Engineer: The target is a HAD superfamily phosphoglycolate phosphatase from Goodfellowiella coeruleoviolacea, with this sequence: MKLVELLADKRAVLFDFDGPVCDVFAGLRASDIAADLVALLRRLDVEMTPVLAAERDPMAVLRFAATAEPAVTRAVEDALCAAELAAVDMARPTRGGVETVLACLAAGKVAAVVSNNSAAAVHRYLDSHDLTGTVWPVVGRPYAEPDRMKPSPEPLERTLAQLPVAAGEAVLIGVCRSRWKTASGGLNWVPVPRTRRHIGQS

The starting nanobody, numbered sequentially along its chain, is: QVQLQESGGGLVQAGGSLRLSCAVSGISASTLNNYWYRQAPGKQRELVAIITTFGSIGYADSAKGRFTISRDNTKNTVYLQMDNLKPEDTAVYYCNALGPKGDYWGQGTQVTVSS

The two are predicted to dock like this:
């Protein structure tokens, strides 16, 4: 079934950001950012284990920071936000990503973003691709509360609460179904197409 | 109050070098991501280089291998070393400092590369 046929009866399309829209860390590697966050934790006198010292996922470092004092969590959150702002300036657009967003908007649908990246970074990317004010809402990572980001259902629930559509009238676009399995409301999910690297092909 | 001031622009022959400086005051430059942008007449402003708060560096394809961004924390200054300059590098160059709490711009410095 083609993407355009699957979306024909949907009023809202909810995009994951990292993957369907762009490769956020293509120009500033996620593993380098994770190492920088680990170095920050070391400077804050957080006890290092070999597992933590070798962490390559910035989100995992932030989740670890949330088990420490709130000031440590905020420091890592602020550093990650700064890194994400830089990363989106060097991100690689996903082939067909912006085109799919534009096709949804041209079809009179809502195009929203639900991301574990900071909202500021998502907005910065959208602004640089002439999508300012057309993609709405943008729901990013809750500040310094990584337990509230995906796979928690809260980001999706907050997004749907802002929309005049039922959950059955919305669809999620992402690269990893497991990030959405705790989502409420019975939303449909559509993977990023792999065979031609085109989105919206009829 | 945060201020960014560029210097080091000017006229240079093709193949030559210039070093741009961005003096940062009112905040430590290392607490922000630091950028160089450029804008040629009639064109959109484009990213040239980034140095992050932690010192990770990125370059636009047009700058790779010829330009080097750096930061001197003791002088609170960000640099762009530009080597092997080409006429297409002619533009106004802007420094920018960006973080979660602020987005600050310099006034720009003209770089002109003659053939």
């Amino acid at each position: 079934m083609k993407l355009v046929e699957l979306l024909a009866d949907k009023r809202a399309v909810l995009f994951d950001f990292d993957g369907p829209v762009c490769d956020v860390f293509a120009g500033l590697r996620a593993s380098d950012i994770a190492a920088d966050l680990v170095a920050l934790l070391r400077r804050l006198d957080v006890e290092m284990t070999p597992v933590l010292a070798a962490e390559r996922d910035p989100m995992a470092v932030l989740r670890f920071a949330a088990t420490a004092e709130p000031a440590v969590t905020r420091a890592v959150e602020d550093a990650l936000c700064a890194a994400e702002l830089a990363a989106v300036d060097m991100a690689r657009p996903t082939r067909g990503g912006v085109e799919t967003v534009l096709a949804c908007l041209a079809a009179g649908k809502v195009a929203a973003v639900v991301s574990n990246n900071s909202a500021a970074a998502v907005h910065r990317y959208l602004d640089s691709h002439d999508l300012t004010g057309t993609v709405w809402p943008v729901v990013g990572r809750p500040y310094a509360e990584p337990d509230r980001m995906k796979p928690s259902p809260e980001p999706l629930e907050r997004t749907l609460a802002q929309l005049p559509v039922a959950a059955g009238e919305a669809v999620l676009i992402g690269v990893c179904r497991s990030r959405w399995k705790t989502a409420s409301g019975g939303l449909n999910w559509v993977p990023v197409p792999r065979t031609r690297r085109h989105i919206g092909q009829s | 109050q945060v201020q960014l001031q560029e210097s080091g622009g000017g006229l240079v022959q093709a193949g030559g070098s210039l070093r741009l400086s961005c003096a940062v005051s009112g905040i430590s430059a290392s607490t922000l991501n630091n950028y160089w942008y450029r804008q040629a007449p009639g064109k959109q402003r484009e990213l040239v280089a980034i140095i992050t708060t932690f010192g990770s560096i990125g370059y636009a394809d047009s700058a790779k291998g010829r330009f080097t961004i750096s930061r001197d924390n003791t002088k609170n200054t960000v640099y762009l070393q530009m080597d092997n300059l080409k006429p297409e590098d002619t533009a106004v160059y802007y420094c920018n400092a960006l973080g979660p709490k602020g987005d600050y711009w310099g006034q720009g410095t003209q770089v002109t590369v003659s053939s």

Analyst: Every structure and binding effect here is a computed prediction, not a measurement.

Engineer: The binder's N34, in CDR1, has no lasting contact with the target. Is N34M predicted to be an upgrade or a downgrade?

Analyst: A downgrade, so the starting sequence remains the working design. The mutant cannot be placed reliably on the target. Contacts don't explain why, though the swap might disturb its binder neighbors N33 and Y35, which hydrogen-bond to the target.

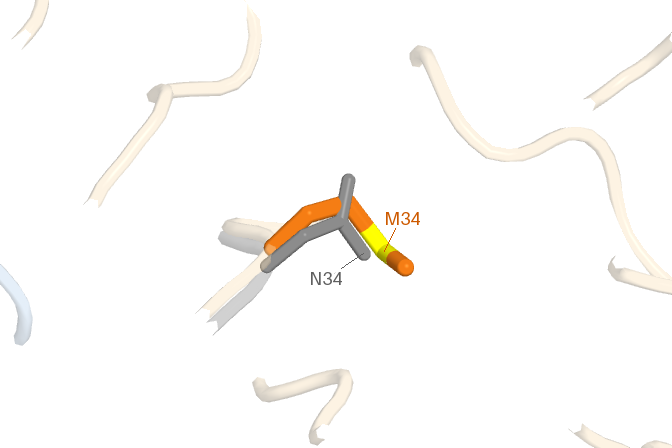
N34M, with the old side chain gray and the new one orange; target residues are blue in close-ups, but none is near enough to draw here. Each close-up shows one of several predicted models, with close polar atoms joined by dashes; a bond that most other predictions lack is treated as absent in the text.

Engineer: In CDR2, S56 hydrogen-bonds to the target's D36. Does S56W impair predicted binding?

Analyst: Yes, it does, and serine stays. No dependable binding arrangement emerges. A rigid, largely nonpolar ring probably fits poorly beside the target's acidic D32 and D36.

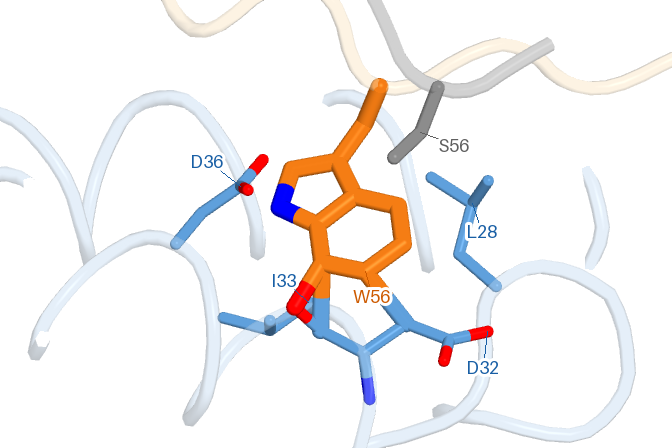
S56W beside target residues L28, D32, I33 and D36.

Engineer: L98, in CDR3, rests against the target's L85 and R124. Should we consider L98M a downgrade from the working design?

Analyst: Yes, a predicted downgrade, so we keep leucine. The complex becomes uncertain. Methionine is also hydrophobic, but it is unbranched and more flexible, so shape may matter here.

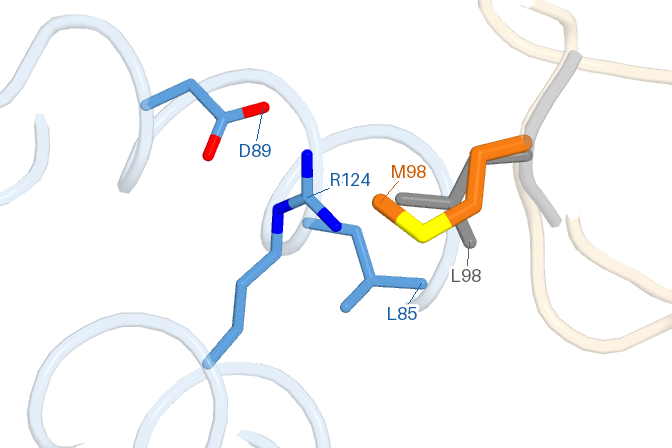
L98M with target residues L85, D89 and R124.

Engineer: The binder's S28, in CDR1, makes no consistent target contact. Is the S28T mutant predicted to bind less well than the working design?

Analyst: No, it is predicted to bind better, and S28T enters the working design. Threonine makes no consistent contact either, while the binder's F54 loses the target's L40 and S56 loses its hydrogen bond to D36. The contacts don't account for the gain; an effect on loop shape is only a guess.

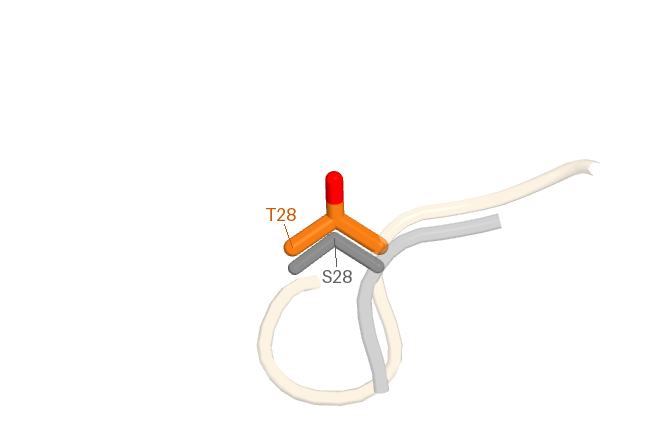
S28T, with no target residue near enough to draw.

Engineer: F54, in CDR2, now lies against the target's D36 and A79. Is it true that F54L would leave predicted binding unaffected?

Analyst: No, predicted binding rises sharply, and we carry F54L forward. Leucine keeps both contacts and also reaches the target's L40. A compact, branched side chain probably nestles between these helices better than a flat ring. Elsewhere, the binder's L47 gains the target's M90, and S56 recovers its bond to D36. The binder's Y37 loses its hydrogen bond to R124, and L98 and P100 lose touch with the target's L85 and C81, respectively.

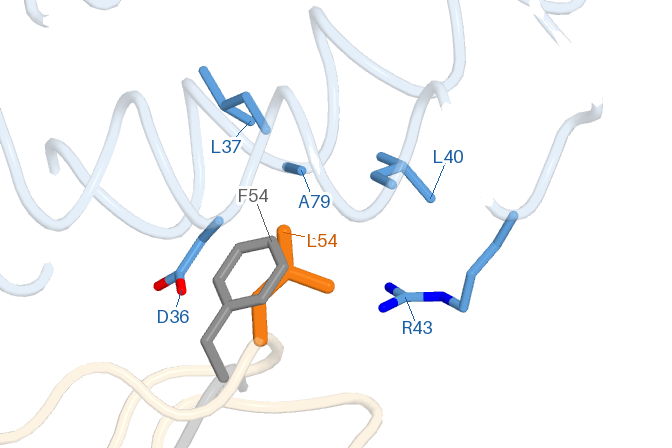
F54L among target residues D36, L37, L40, R43 and A79.

Engineer: With S56 again hydrogen-bonded to the target's D36, does S56G compromise modelled binding?

Analyst: No, it roughly matches the working design in the prediction, and serine stays. Glycine only grazes D36, which suggests that serine's hydrogen bond contributes little overall.

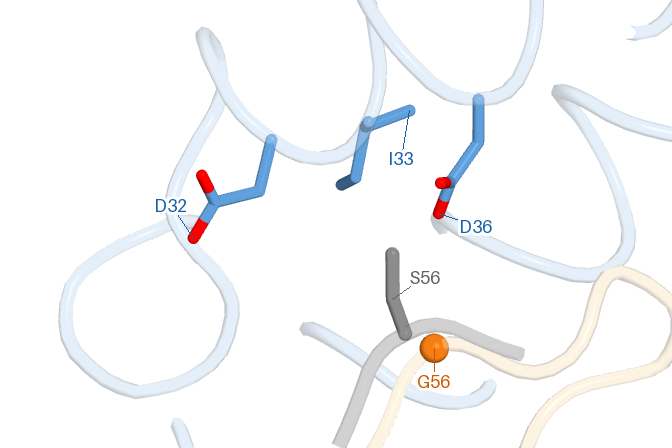
S56G near target residues D32, I33 and D36.

Engineer: The binder's L98 now leans on just the target's R124. Is L98W an upgrade or a downgrade?

Analyst: A large predicted downgrade, and we leave it behind. The mutant has no trustworthy placement. Tryptophan can stack against arginine, but it may be too broad for a site that seems to prefer leucine's shape.

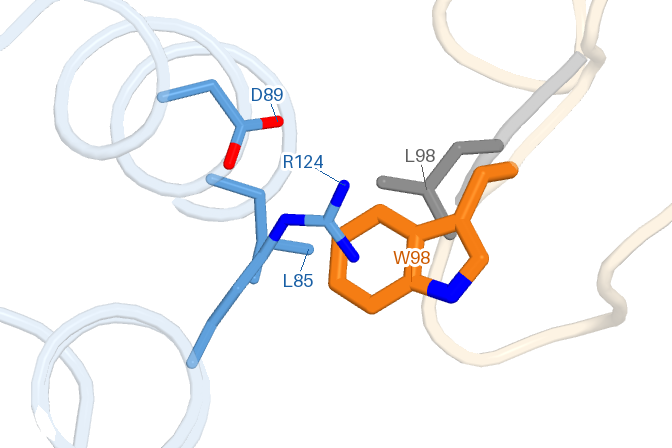
L98W with target residues L85, D89 and R124.

Engineer: G58, in CDR2, brushes the target's G27, L28 and M90. Does G58Y impair computed binding?

Analyst: Yes, predicted binding suffers badly, so glycine stays. The way the partners meet becomes unclear. Those light contacts may mean that the backbone passes too close to the target to leave room for a ring.

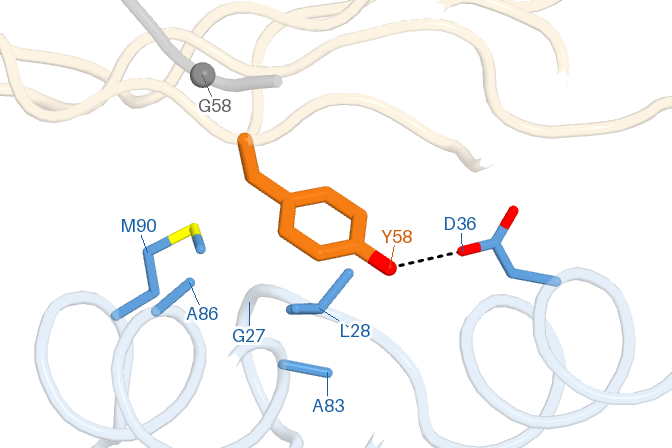
G58Y with nearby target residues including G27, L28 and M90.

Engineer: T52, also in CDR2, lightly touches the target's L28, D36 and A86. Should T52D count as a downgrade?

Analyst: Yes, a steep one in the prediction, and threonine stays. No convincing complex emerges. Threonine may fit snugly here, whereas aspartate brings a negative charge near D36 and nonpolar side chains.

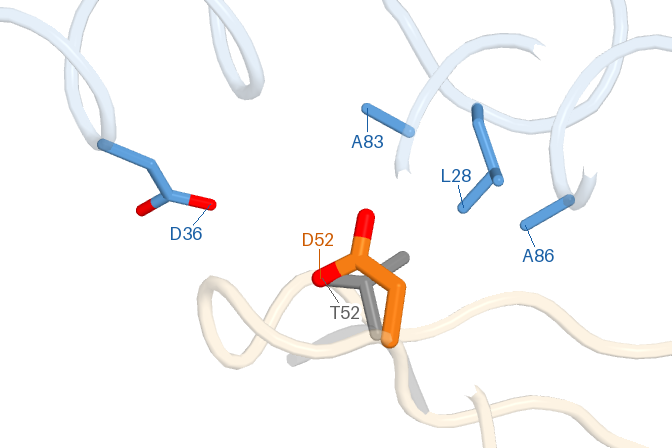
T52D laid onto the earlier design's pose, with target residues L28, D36, A83 and A86.

Engineer: Back at the binder's G58, which skims the target's G27, L28 and M90, is the G58D mutant expected to bind less well than the working design?

Analyst: Yes, its predicted binding is much weaker, so we keep glycine. The binder sits differently, and the aspartate finds no stable partner on the target. With tyrosine also faring badly, I infer that this position needs glycine's small size or backbone freedom.

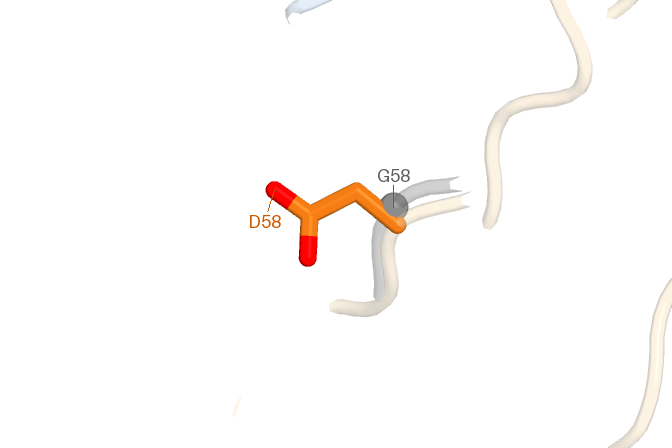
G58D with the old binder laid onto the new pose and no target residue near enough to draw.

Engineer: Given the slight contacts of the binder's T52 with the target's L28, D36 and A86, is it true that T52G would leave predicted binding unaffected?

Analyst: No, predicted binding drops steeply, and T52 remains. Glycine holds no contact with the target. The binder's N33 gains the target's A86, but L54 loses L40. Since both replacements do poorly, threonine's branched side chain may fill a small space and brace the loop carrying L54.

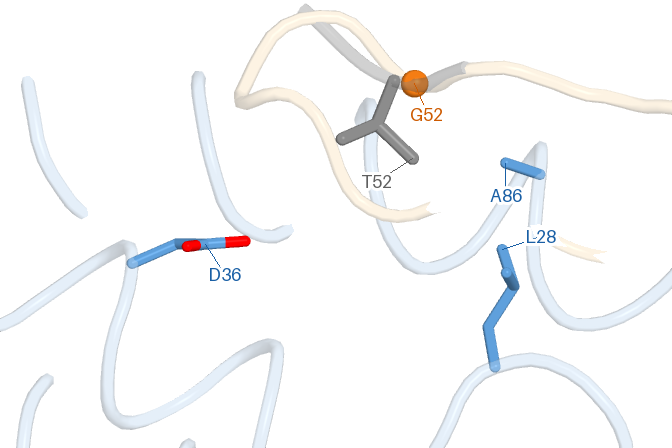
T52G with target residues L28, D36 and A86.

Engineer: Y59, in CDR2, just grazes the target's M90. Does Y59N compromise modelled binding?

Analyst: No, predicted binding is about level, and the working design keeps tyrosine. Asparagine grazes M90 too, so the ring seems to add little at the interface.

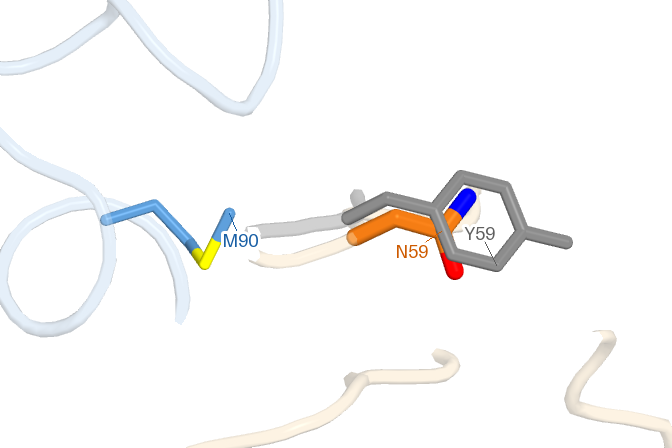
Y59N near the target's M90.

Engineer: The binder's S56 still has its hydrogen bond to the target's D36. Is S56R an upgrade or a downgrade?

Analyst: A predicted upgrade, and S56R joins the working design. Arginine lies along the target's D32 and D36 and forms salt bridges with both. The binder's Y37 regains its hydrogen bond to R124, while L47 loses M90. With glycine neutral and tryptophan unfavorable, the gain probably comes from a flexible, positive side chain complementing this acidic patch, rather than from added bulk.

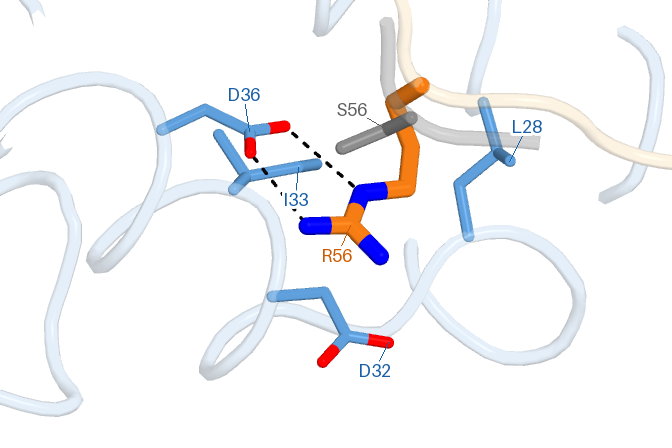
S56R beside target residues L28, D32, I33 and D36.

Engineer: The binder's L98 still rests against the target's R124. Does L98I impair computed binding?

Analyst: Yes, severely in the prediction, so leucine stays. Isoleucine makes only glancing contact with R124, although the binder's L47 regains the target's M90. Isoleucine is the same size as leucine but branches nearer the backbone. Taken with methionine and tryptophan, that points to a need for leucine's particular shape.

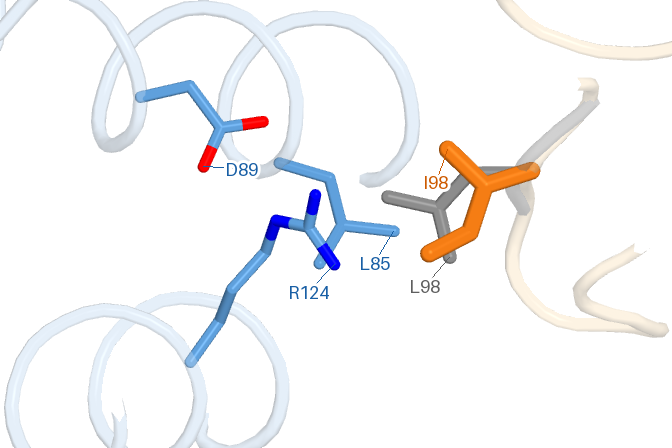
L98I with target residues L85, D89 and R124.

Engineer: I50, in CDR2, sits against the target's A86 and M90. Should we consider I50M a downgrade?

Analyst: Yes, a large predicted downgrade, and isoleucine stays. Methionine keeps M90 but loses A86. The binder's Y35 and L47 also stop pressing against the target's D89, and a new hydrogen bond from R56 to the backbone of the target's D32 does not compensate. Isoleucine's compact branch probably seats this part of the binder better.

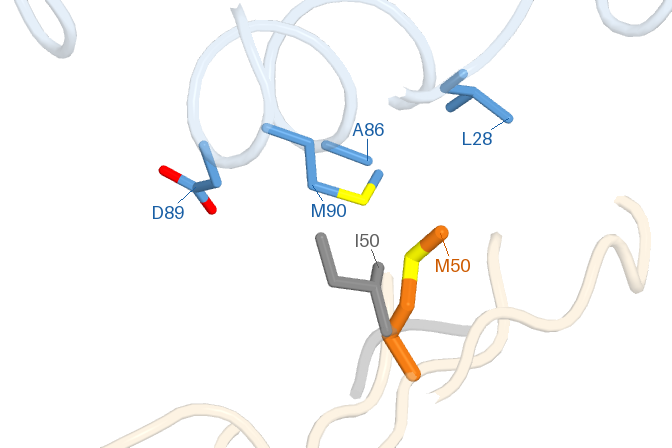
I50M with target residues L28, A86, D89 and M90.

Engineer: Which design comes out best overall?

Analyst: S28T/F54L/S56R, which is predicted to bind far better than the start and has a confidently modelled interface. Its sequence is: QVQLQESGGGLVQAGGSLRLSCAVSGITASTLNNYWYRQAPGKQRELVAIITTLGRIGYADSAKGRFTISRDNTKNTVYLQMDNLKPEDTAVYYCNALGPKGDYWGQGTQVTVSS

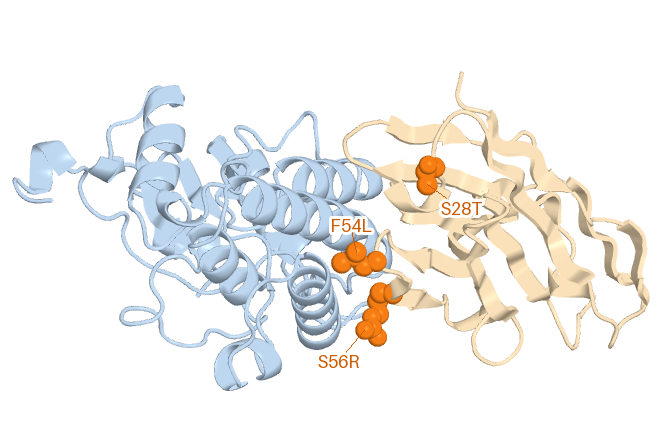
The whole final complex, with the target pale blue, the binder pale orange and the side chains that differ from the start as orange spheres.

Engineer: What does this target want from a binder?

Analyst: The predictions favor branched hydrophobic side chains of the right shape against its helices. On the binder, that means L54 against the target's D36, L37, L40 and A79, I50 against A86 and M90, and L98 against R124. They also favor a positive charge facing the target's D32 and D36, supplied by R56.

In the modelled complex, the binder's N33 hydrogen-bonds to the backbone of the target's A82, Y35 to D89, and Y37 to R124. The binder's L47 rests on D89 and P100 on L85. No mutant tests those binder positions, so their side-chain preferences remain open.

The predictions also favor the binder's T28, N34, T52 and G58, despite little or no target contact, while position 59 tolerates asparagine. They argue against bulky rings at 56, 58 and 98, aspartate at 52 or 58, and removing the side chain at 52. Even conservative hydrophobic swaps at 50 and 98 are predicted to weaken binding.